Fitting a nanobody to a charged helical surface

How does a binder grip a surface where charged and greasy side chains lie side by side? Charged groups are costly to take out of water unless they find new partners, while hydrocarbon gains from being covered. That was the problem posed by our target, an HTH crp-type domain-containing protein from Eubacteriales, and the binder was a nanobody. The structures and binding effects that follow, however believable, were all computed rather than measured.

The target sequence: MLNIVSMKNISLTQKIEFTSKRTTREKLLAYLATEAKKSGSSHFCIPFNRQELADYLSVERSAMSAELSKLRDDGVLKFHKNQFDLL

The starting nanobody: QVQLVESGGGLVQAGGSLRLSCAASGNLGFFNIMGWYRQTPGSQRELVATIVAYDGDYAGNTNYVDSVKGRFTISGDNAKNTVYLQMSSLKPEDTAVYYCNLRSVPSDGGPVKKYWGQGTQVTVSS

The two are predicted to dock like this:
Amino acid sequence: MLNIVSMKNISLTQKIEFTSKRTTREKLLAYLATEAKKSGSSHFCIPFNRQELADYLSVERSAMSAELSKLRDDGVLKFHKNQFDLL
Amino acid sequence: QVQLVESGGGLVQAGGSLRLSCAASGNLGFFNIMGWYRQTPGSQRELVATIVAYDGDYAGNTNYVDSVKGRFTISGDNAKNTVYLQMSSLKPEDTAVYYCNLRSVPSDGGPVKKYWGQGTQVTVSS
């Protein structure tokens, strides 16, 4: 439940909350799942390098790279350059 | 914390069909990979099929081992946190214990949580 403090602060706070409604991990996995579905394969390529992908998802490159590594280490995905596998 | 309950196994003649269910209960992550593995005596547990559930939608990505492609279909019911494996054109070599598997990805960046069901026997007679 969101508490509204004041009209001046509501606009800025709502913008921050709406633009950050998803975590870096959530944005990344949503994108990758969608691309895999479009390709019809669990093995697929994306049209972005890491900086381009981070810009596209509106996330920090370093945070995205950390999440990719965690997800790989946990066996959720594999990747090399622009090639991905959802496992 | 999370429990997986398989059902739908049994004895069926070659060429027949079965539908397996796996219901997940408890606190699931926002991104879940659910699926089925199978194991025969003397062999390692092997992947059969997986499906991705994201933001309450199981219309996502599926993956199948080649030996079942075209014969088995994995699907999900988001409202029930349940996945199904529709098995058709069953062969004696499909005889195995089928295990439900869940890899639940928490949104907070924590480690992926992995769960297994107790298994359900599928026996295909020739």
């Amino acid at each position: 439940m969101l508490n509204i403090v004041s009209m001046k602060n509501i606009s800025l706070t709502q913008k921050i909350e709406f633009t950050s409604k998803r975590t870096t991990r959530e944005k990344l996995l949503a994108y990758l799942a969608t691309e895999a579905k479009k390709s019809g394969s669990s093995h697929f390529c994306i049209p972005f390098n890491r900086q381009e992908l981070a810009d596209y998802l509106s996330v920090e490159r370093s945070a995205m790279s950390a999440e990719l590594s965690k997800l790989r280490d946990d066996g959720v995905l594999k990747f090399h350059k622009n090639q991905f596998d959802l496992l | 914390q999370v429990q997986l309950v398989e059902s739908g196994g049994g004895l069926v003649q070659a060429g027949g069909s079965l539908r397996l269910s796996c219901a997940a209960s408890g606190n699931l992550g926002f991104f879940n990979i659910m699926g089925w593995y199978r194991q025969t005596p003397g062999s390692q547990r092997e992947l059969v099929a997986t499906i991705v559930a994201y933001d309450g939608d199981y219309a996502g990505n599926t993956n199948y081992v080649d030996s079942v492609k075209g014969r088995f279909t994995i699907s999900g019911d988001n409202a029930k946190n349940t996945v199904y494996l529709q098995m058709s054109s069953l062969k004696p070599e499909d005889t195995a214990v089928y295990y439900c598997n869940l890899r639940s990805v928490p949104s907070d960046g924590g480690p992926v949580k992995k769960y297994w069901g107790q298994g359900t026997q599928v026996t295909v007679s020739s």

Residues are numbered sequentially along each chain, not by an antibody scheme. The site was mostly helical, with the target's Arg25, Glu26 and Lys37 around the nonpolar Leu29, Ala30 and Ala33, and with Arg22, Val76 and Leu87 in nearby loops. All three of the nanobody's binding loops, the CDRs, reached it. Every mutation was made in the binder, and each mutant was built from and compared with the running best, initially the starting design.

1. The first mutant carried glutamine in place of Phe30, in CDR1, and aspartate in place of Gly110, in CDR3. Put simply, the pair made the binder stick less tightly in the prediction. Phe30 had lain against the target's Arg25, Glu26 and Leu29, whereas glutamine only grazed Glu26. Position 110 kept its backbone hydrogen bond to the target's Arg25, and the binder's Ser107 gained a bond to Glu26. Losing the ring's packing was the likelier cause, though the mutations were not separated.

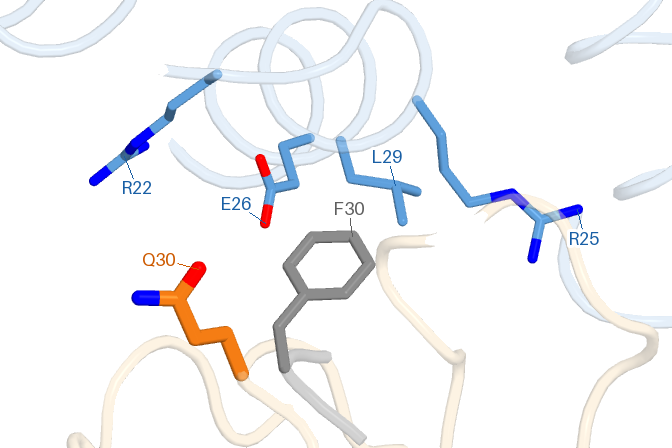
Glutamine in place of Phe30 near the target's Arg22, Arg25, Glu26 and Leu29, with the old side chain gray, the new one orange and target residues blue. Throughout, dashed lines are the polar contacts of just the one model drawn; the text follows the consensus of the predictions, so the two can differ.

2. Alanine in place of Pro106 came with leucine in place of Val112, both in CDR3. The double substitution reduced predicted affinity. Proline's backbone had hydrogen-bonded to the target's Arg25, and valine had both bonded to and rested against Asp74. The mutant could not be placed reliably, so its contacts were unknown. A looser loop or an ill-fitting leucine might have been responsible.

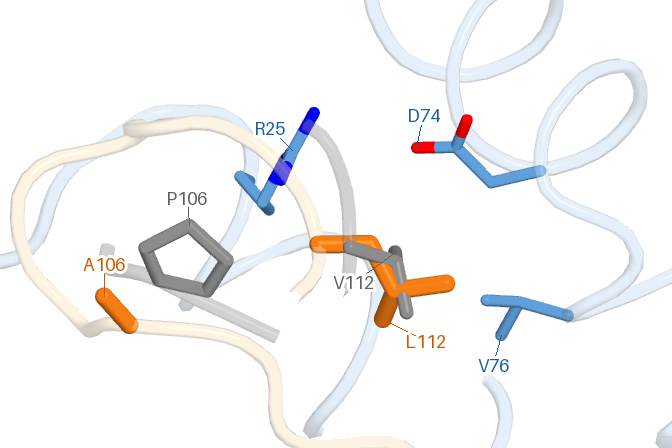
Leucine in place of Val112 and alanine in place of Pro106, with the target's Arg25, Asp74 and Val76.

3. With isoleucine in place of Tyr54, in CDR2, and glutamate in place of Lys113, in CDR3, predicted binding improved. Tyrosine had hydrogen-bonded to the target's Arg22 and covered Ala30; isoleucine merely brushed Ala30 and Ala33. Neither residue at 113 touched the target steadily, while the binder's Ser107 gained a hydrogen bond to Glu26. These contacts did not readily explain the gain, and neither mutation could claim it alone. Both were carried forward in the new running best.

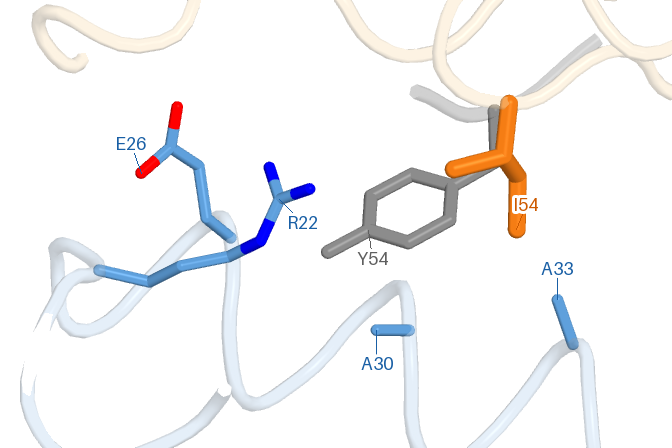
Isoleucine in place of Tyr54, with the target's Arg22, Glu26, Ala30 and Ala33.

4. The binder bearing isoleucine in place of Phe30 was predicted to engage the target far less tightly than the running best did. Where phenylalanine had spanned the target's Arg25, Glu26 and Leu29, the mutant had no dependable binding arrangement. Being nonpolar was apparently not enough. A flat ring can lie along the hydrocarbon stems of charged side chains in a way that a shorter, branched group may not match.

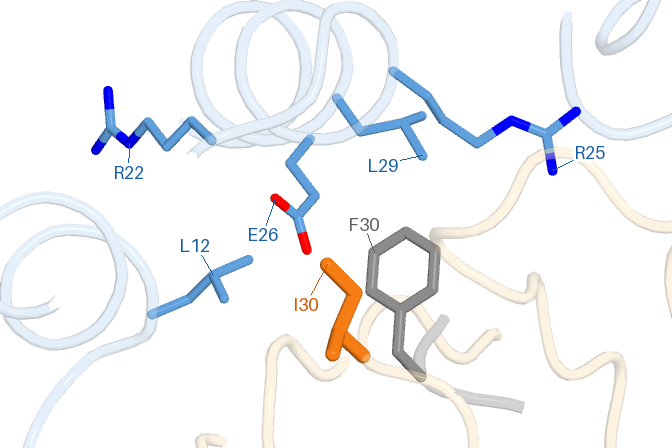
Isoleucine in place of Phe30, with the target's Leu12, Arg22, Arg25, Glu26 and Leu29.

5. Taken as a pair, tyrosine in place of Phe31, in CDR1, and glutamine in place of Val105, in CDR3, appeared to disfavor computed binding strongly. Both original residues had leaned on the target's Leu29, and valine on Arg25 too. No trustworthy complex emerged for the mutant. Each mutation added a polar group near that leucine, but this comparison could not tell their effects apart.

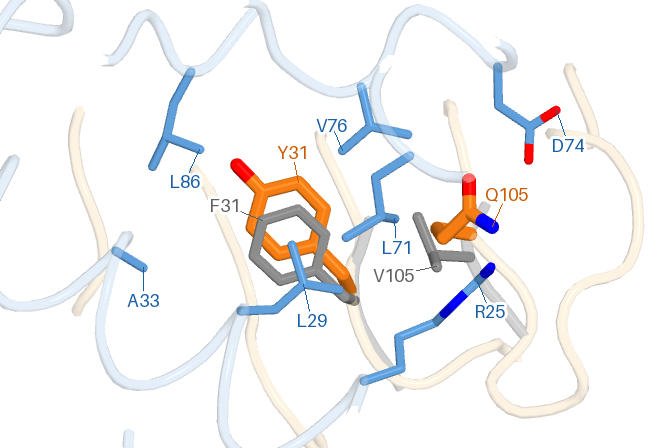
Glutamine in place of Val105 and tyrosine in place of Phe31, with target residues including Arg25, Leu29 and Val76.

6. With leucine in place of Ser107, in CDR3, the prediction was that binding would be severely compromised. Serine had hydrogen-bonded to the target's Thr23 through backbone, and had both touched and hydrogen-bonded to Glu26. The mutant's position on the target was uncertain. Leucine has no hydroxyl to offer a carboxylate, and its bulk may have crowded the spot.

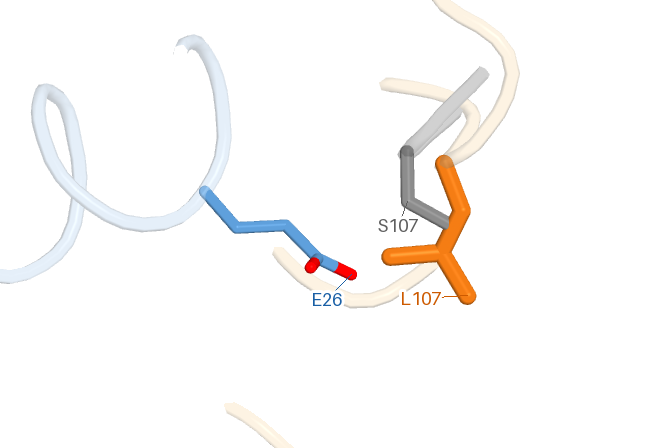
Leucine in place of Ser107 beside the target's Glu26, with the mutant laid onto the earlier design's pose.

7. Put simply, lysine in place of Phe31 made the modelled binder stick much less tightly. Lysine still lay against the target's Leu29 and added hydrogen bonds to the backbone of Val76 and Leu86. Elsewhere the binder's Asp57 gained a salt bridge to Lys37, but its Ala59 lost a bond to that residue, its Arg103 let go of Leu87, and its Val105 shifted from Leu29 to Val76. The new bonds perhaps failed to repay this rearrangement and the cost of putting a charge in greasy surroundings.

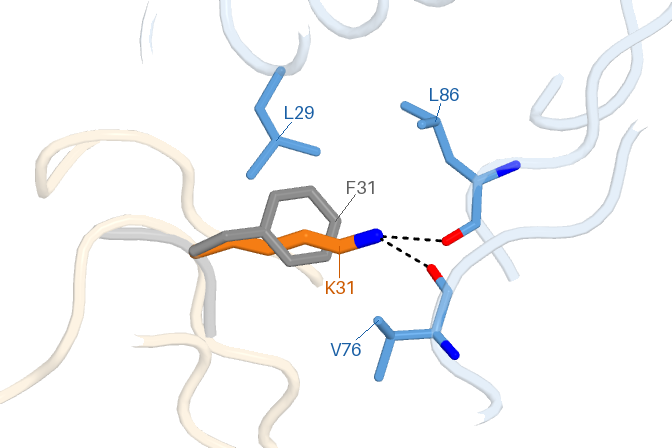
Lysine in place of Phe31 with the target's Leu29, Val76 and Leu86, the old binder laid onto the new pose.

8. Substituting isoleucine in place of Val112 reduced predicted affinity. Both residues made a backbone hydrogen bond to the target's Asp74 and nestled against Asp74 and Val76. The contacts thus offered no explanation, though the extra carbon may have been awkward to accommodate.

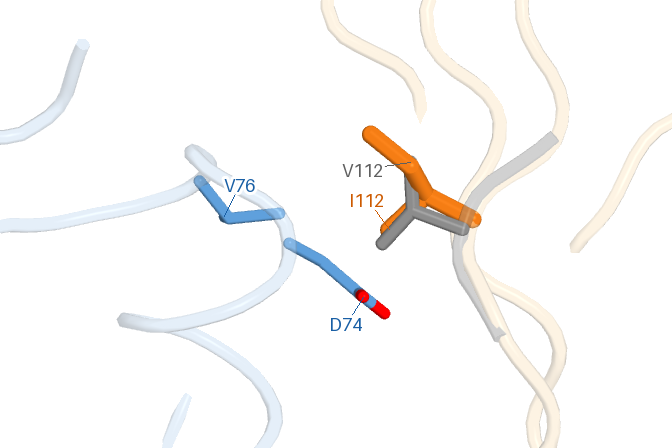
Isoleucine in place of Val112, with the target's Asp74 and Val76.

9. With tryptophan in place of Asp55, in CDR2, predicted binding improved. Aspartate had formed a salt bridge with the target's Arg22, while tryptophan spread across Arg22, Glu26 and Ala30. An exposed salt bridge often earns little because water competes for both partners, so covering more surface with a broad ring was plausibly the better bargain. This mutant became the running best.

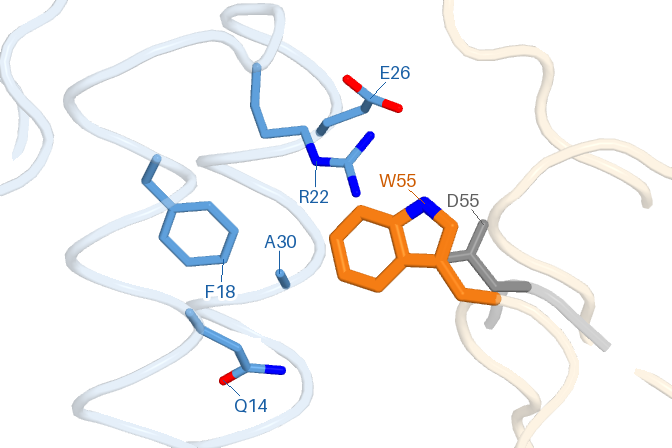
Tryptophan in place of Asp55, with the target's Gln14, Phe18, Arg22, Glu26 and Ala30.

10. The binder bearing serine in place of Phe31 was expected to engage the target less tightly than the running best did. Serine hardly reached the target's Leu29, which phenylalanine had covered. The binder's Ile54 picked up contact with that leucine, and its Asn61 came away from Ala36. A neighbor apparently could not make up for the missing ring.

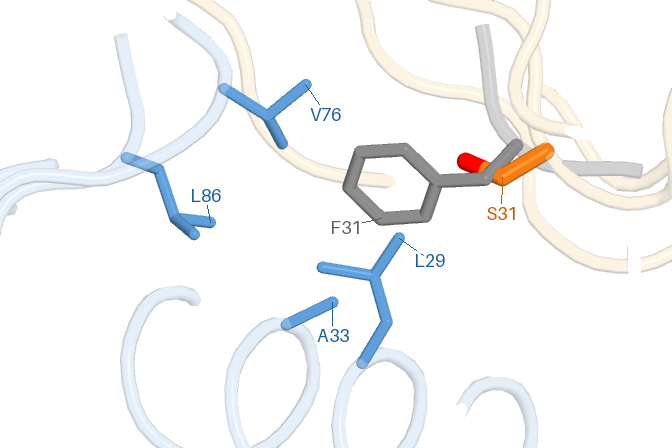
Serine in place of Phe31, with the target's Leu29, Ala33, Val76 and Leu86.

11. Taken on its own, tyrosine in place of Phe31 appeared to favor binding in the prediction. The ring stayed on the target's Leu29. The binder's Asn61, in the framework, gained a hydrogen bond to the backbone of Lys37, while its Val105 left Leu29. The hydroxyl had no evident partner, so the benefit may have come from a subtle reseating. The result also cast suspicion on Gln105 in mutant 5, although the background had since changed. Tyr31 joined the running best.

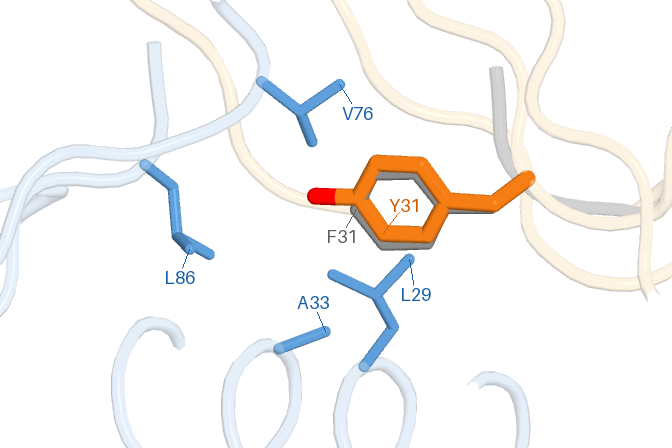
Tyrosine in place of Phe31, with the target's Leu29, Ala33, Val76 and Leu86.

12. With isoleucine in place of Ser107, binding would probably be badly compromised, according to the computation. The backbone bond to the target's Thr23 and the packing on Glu26 survived, but the hydrogen bond to Glu26 did not. The binder's Trp55 also lost contact with Arg22 and Ala30, and its Asn61 with Ala36. Together with the leucine result, this suggested a need for something small and polar.

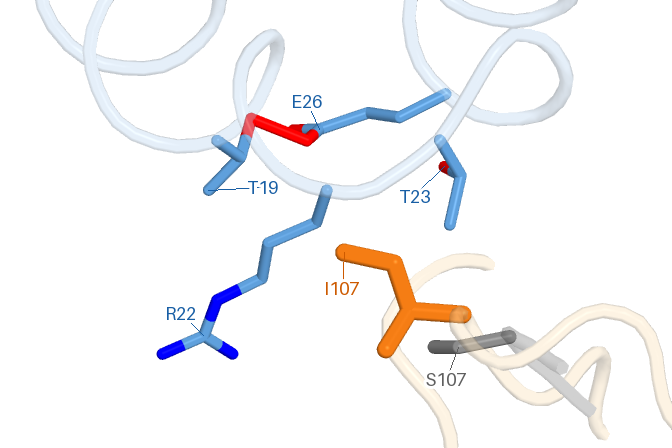
Isoleucine in place of Ser107, with the target's Thr19, Arg22, Thr23 and Glu26.

13. Put simply, arginine in place of Tyr31 made the binder stick far less tightly in the model. Tyrosine had sat on the target's Leu29, and the mutant yielded no convincing complex. As with lysine, a positive charge seemed ill suited to this nonpolar patch.

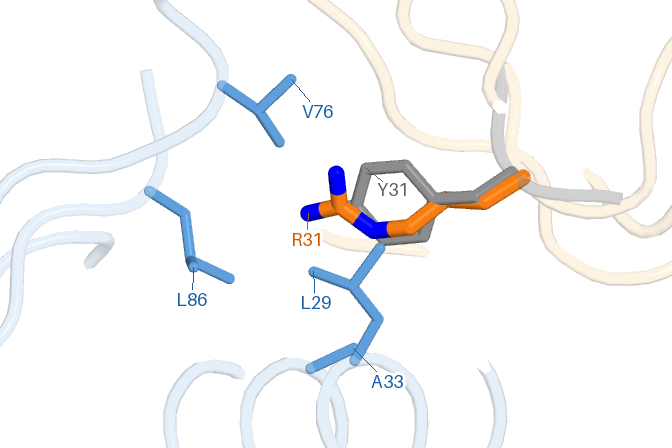
Arginine in place of Tyr31 with the target's Leu29, Ala33, Val76 and Leu86, the mutant laid onto the earlier design's pose.

14. Leucine in place of Ile33, in CDR1, accompanied glutamate in place of Lys114, in CDR3. The two substitutions reduced predicted affinity. Position 33 moved from the target's Val76 to Leu87, and position 114 gave up a faint contact with Asp74. The binder's Arg103 lost its bond to the backbone of Gly75, although its Asn61 and Val105 gained packing on Lys37 and Leu29, respectively. Either the altered shape or the reversed charge near an aspartate could have been to blame.

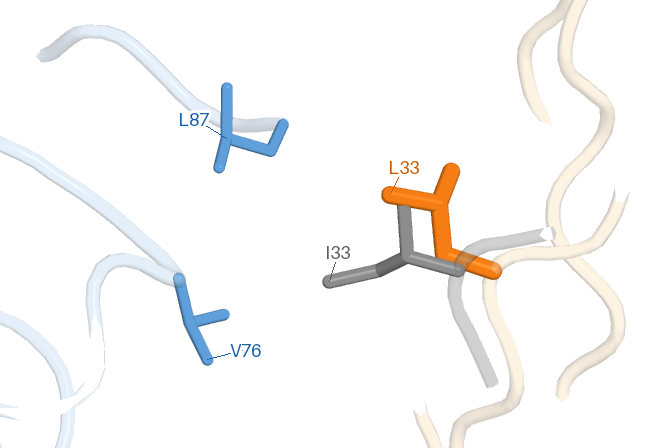
Leucine in place of Ile33, with the target's Val76 and Leu87.

15. With phenylalanine in place of Gly110, predicted binding remained comparable. The backbone hydrogen bond to the target's Arg25 persisted, the ring found nothing to rest on, and the binder's Ile33 lost touch with Val76. This position seemed to work through its main chain. The running best kept its glycine.

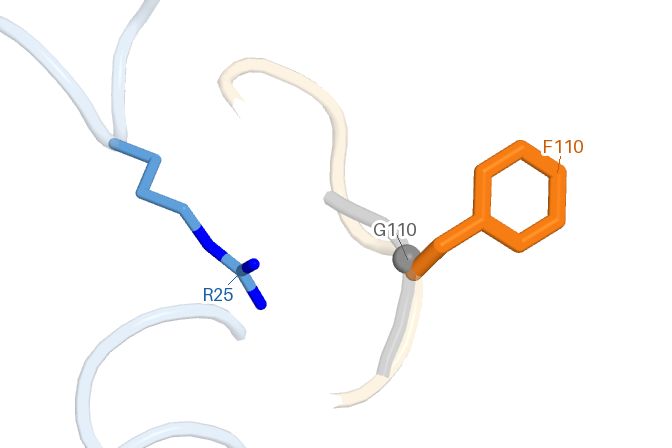
Phenylalanine in place of Gly110, with the target's Arg25.

16. The binder bearing glutamate in place of Trp55 and threonine in place of Arg103, in CDR3, was predicted to engage the target far less tightly than the running best did. Tryptophan had by now covered the target's Lys15, Arg22, Glu26 and Ala30 and hydrogen-bonded to Glu26. Glutamate formed a salt bridge with Arg22 but sat near the like charge of Glu26. Threonine lost arginine's bonds to the backbone of Gly75 and Leu87. The binder's Asn61 lost its backbone partners too, while its Tyr31 and Ile33 gained contacts with Leu87. Both mutations plausibly contributed.

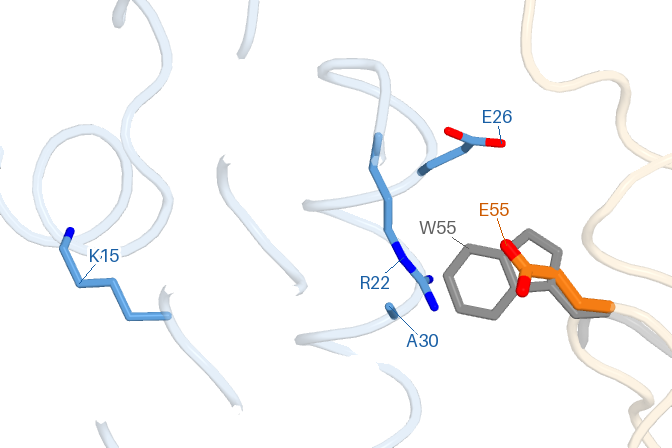
Glutamate in place of Trp55, with the target's Lys15, Arg22, Glu26 and Ala30.

17. Taken together, aspartate in place of Trp55 and isoleucine in place of Val112 appeared to disfavor modelled binding heavily. The salt bridge to the target's Arg22 returned at the expense of tryptophan's broad coverage, while position 112 kept its contacts with Asp74. The binder's Phe30 slipped off Arg25, and its Val105 replaced Ile33 against Val76. Each incoming residue had already fared worse in a single comparison, so the penalties may have accumulated.

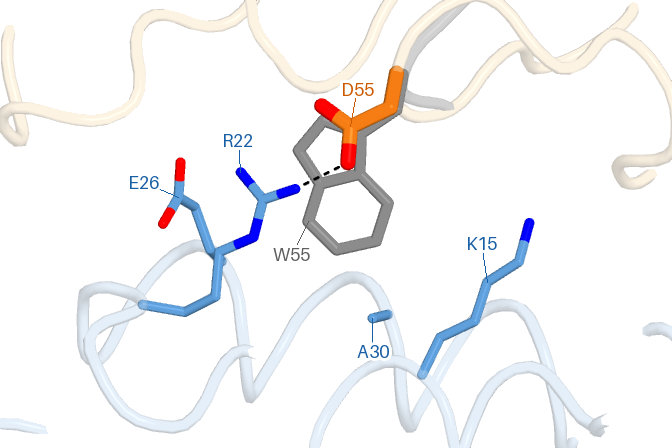
Aspartate in place of Trp55, with the target's Lys15, Arg22, Glu26 and Ala30.

18. With glycine in place of Phe30, binding was expected to be greatly compromised. The packing on the target's Arg25, Glu26 and Leu29 vanished, and the binder's Ile33 lost Val76. Removing the side chain presumably left that surface uncovered and may also have loosened CDR1.

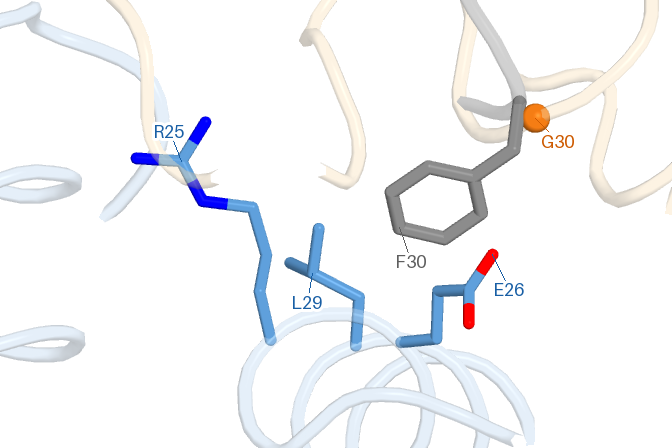
Glycine in place of Phe30, with the target's Arg25, Glu26 and Leu29.

19. Put simply, leucine in place of Phe30 together with leucine in place of Ile33 made the predicted grip far weaker. The original residues had rested on the target's Arg25, Glu26 and Leu29, and on Val76, respectively; the mutant could not be positioned with confidence. The blame could not be divided, but the result matched every other attempt to replace the ring at position 30.

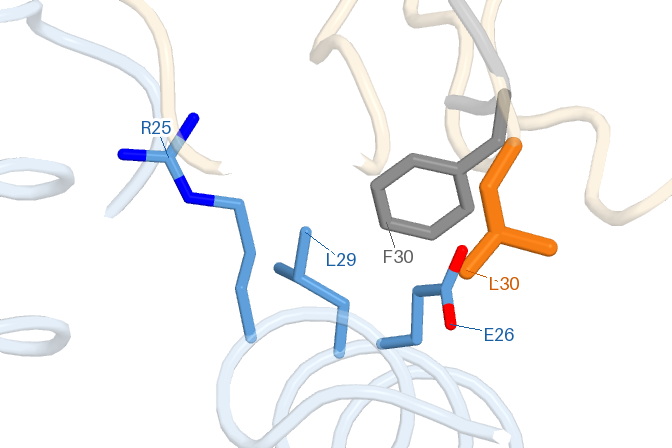
Leucine in place of Phe30, with the target's Arg25, Glu26 and Leu29.

The best design overall was therefore mutant 11, which differed from the start by Tyr31, Ile54, Trp55 and Glu113. It was predicted to bind far better than the starting nanobody, with a confidently modelled interface.

Its sequence: QVQLVESGGGLVQAGGSLRLSCAASGNLGFYNIMGWYRQTPGSQRELVATIVAIWGDYAGNTNYVDSVKGRFTISGDNAKNTVYLQMSSLKPEDTAVYYCNLRSVPSDGGPVEKYWGQGTQVTVSS

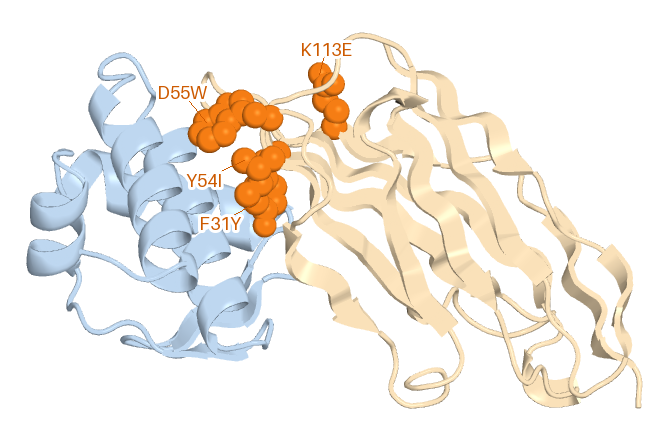
The whole final complex, with the target pale blue, the binder pale orange and the side chains that differ from the start as orange spheres.

So what did this target want? The predictions favored aromatic rings laid over its helical face: phenylalanine at binder position 30 across the target's Arg25, Glu26 and Leu29, tyrosine at 31 on Leu29, and tryptophan at 55 over Lys15, Arg22, Glu26 and Ala30. In CDR3 they favored a small hydrogen-bonding serine at 107 beside the target's Glu26, and valine over isoleucine at 112 beside Asp74. The backbone of binder residues 106, 109 and 110 held the target's Arg25, and 110 tolerated a large side chain. The binder's Ile33, Arg103, Val105 and Pro106 seemed worth keeping, though each was changed only in combination. Its Ala59, Asn61 and Asn63 added hydrogen bonds that were never tested directly.

The predictions argued against nonaromatic residues at binder position 30, a positive charge or a small serine at 31, bulky hydrocarbon at 107, and an acid at 55. For all the charge on this surface, they favored covering it with well-fitted rings and preserving the hydrogen bonds around them over pursuing a salt bridge to the target's Arg22.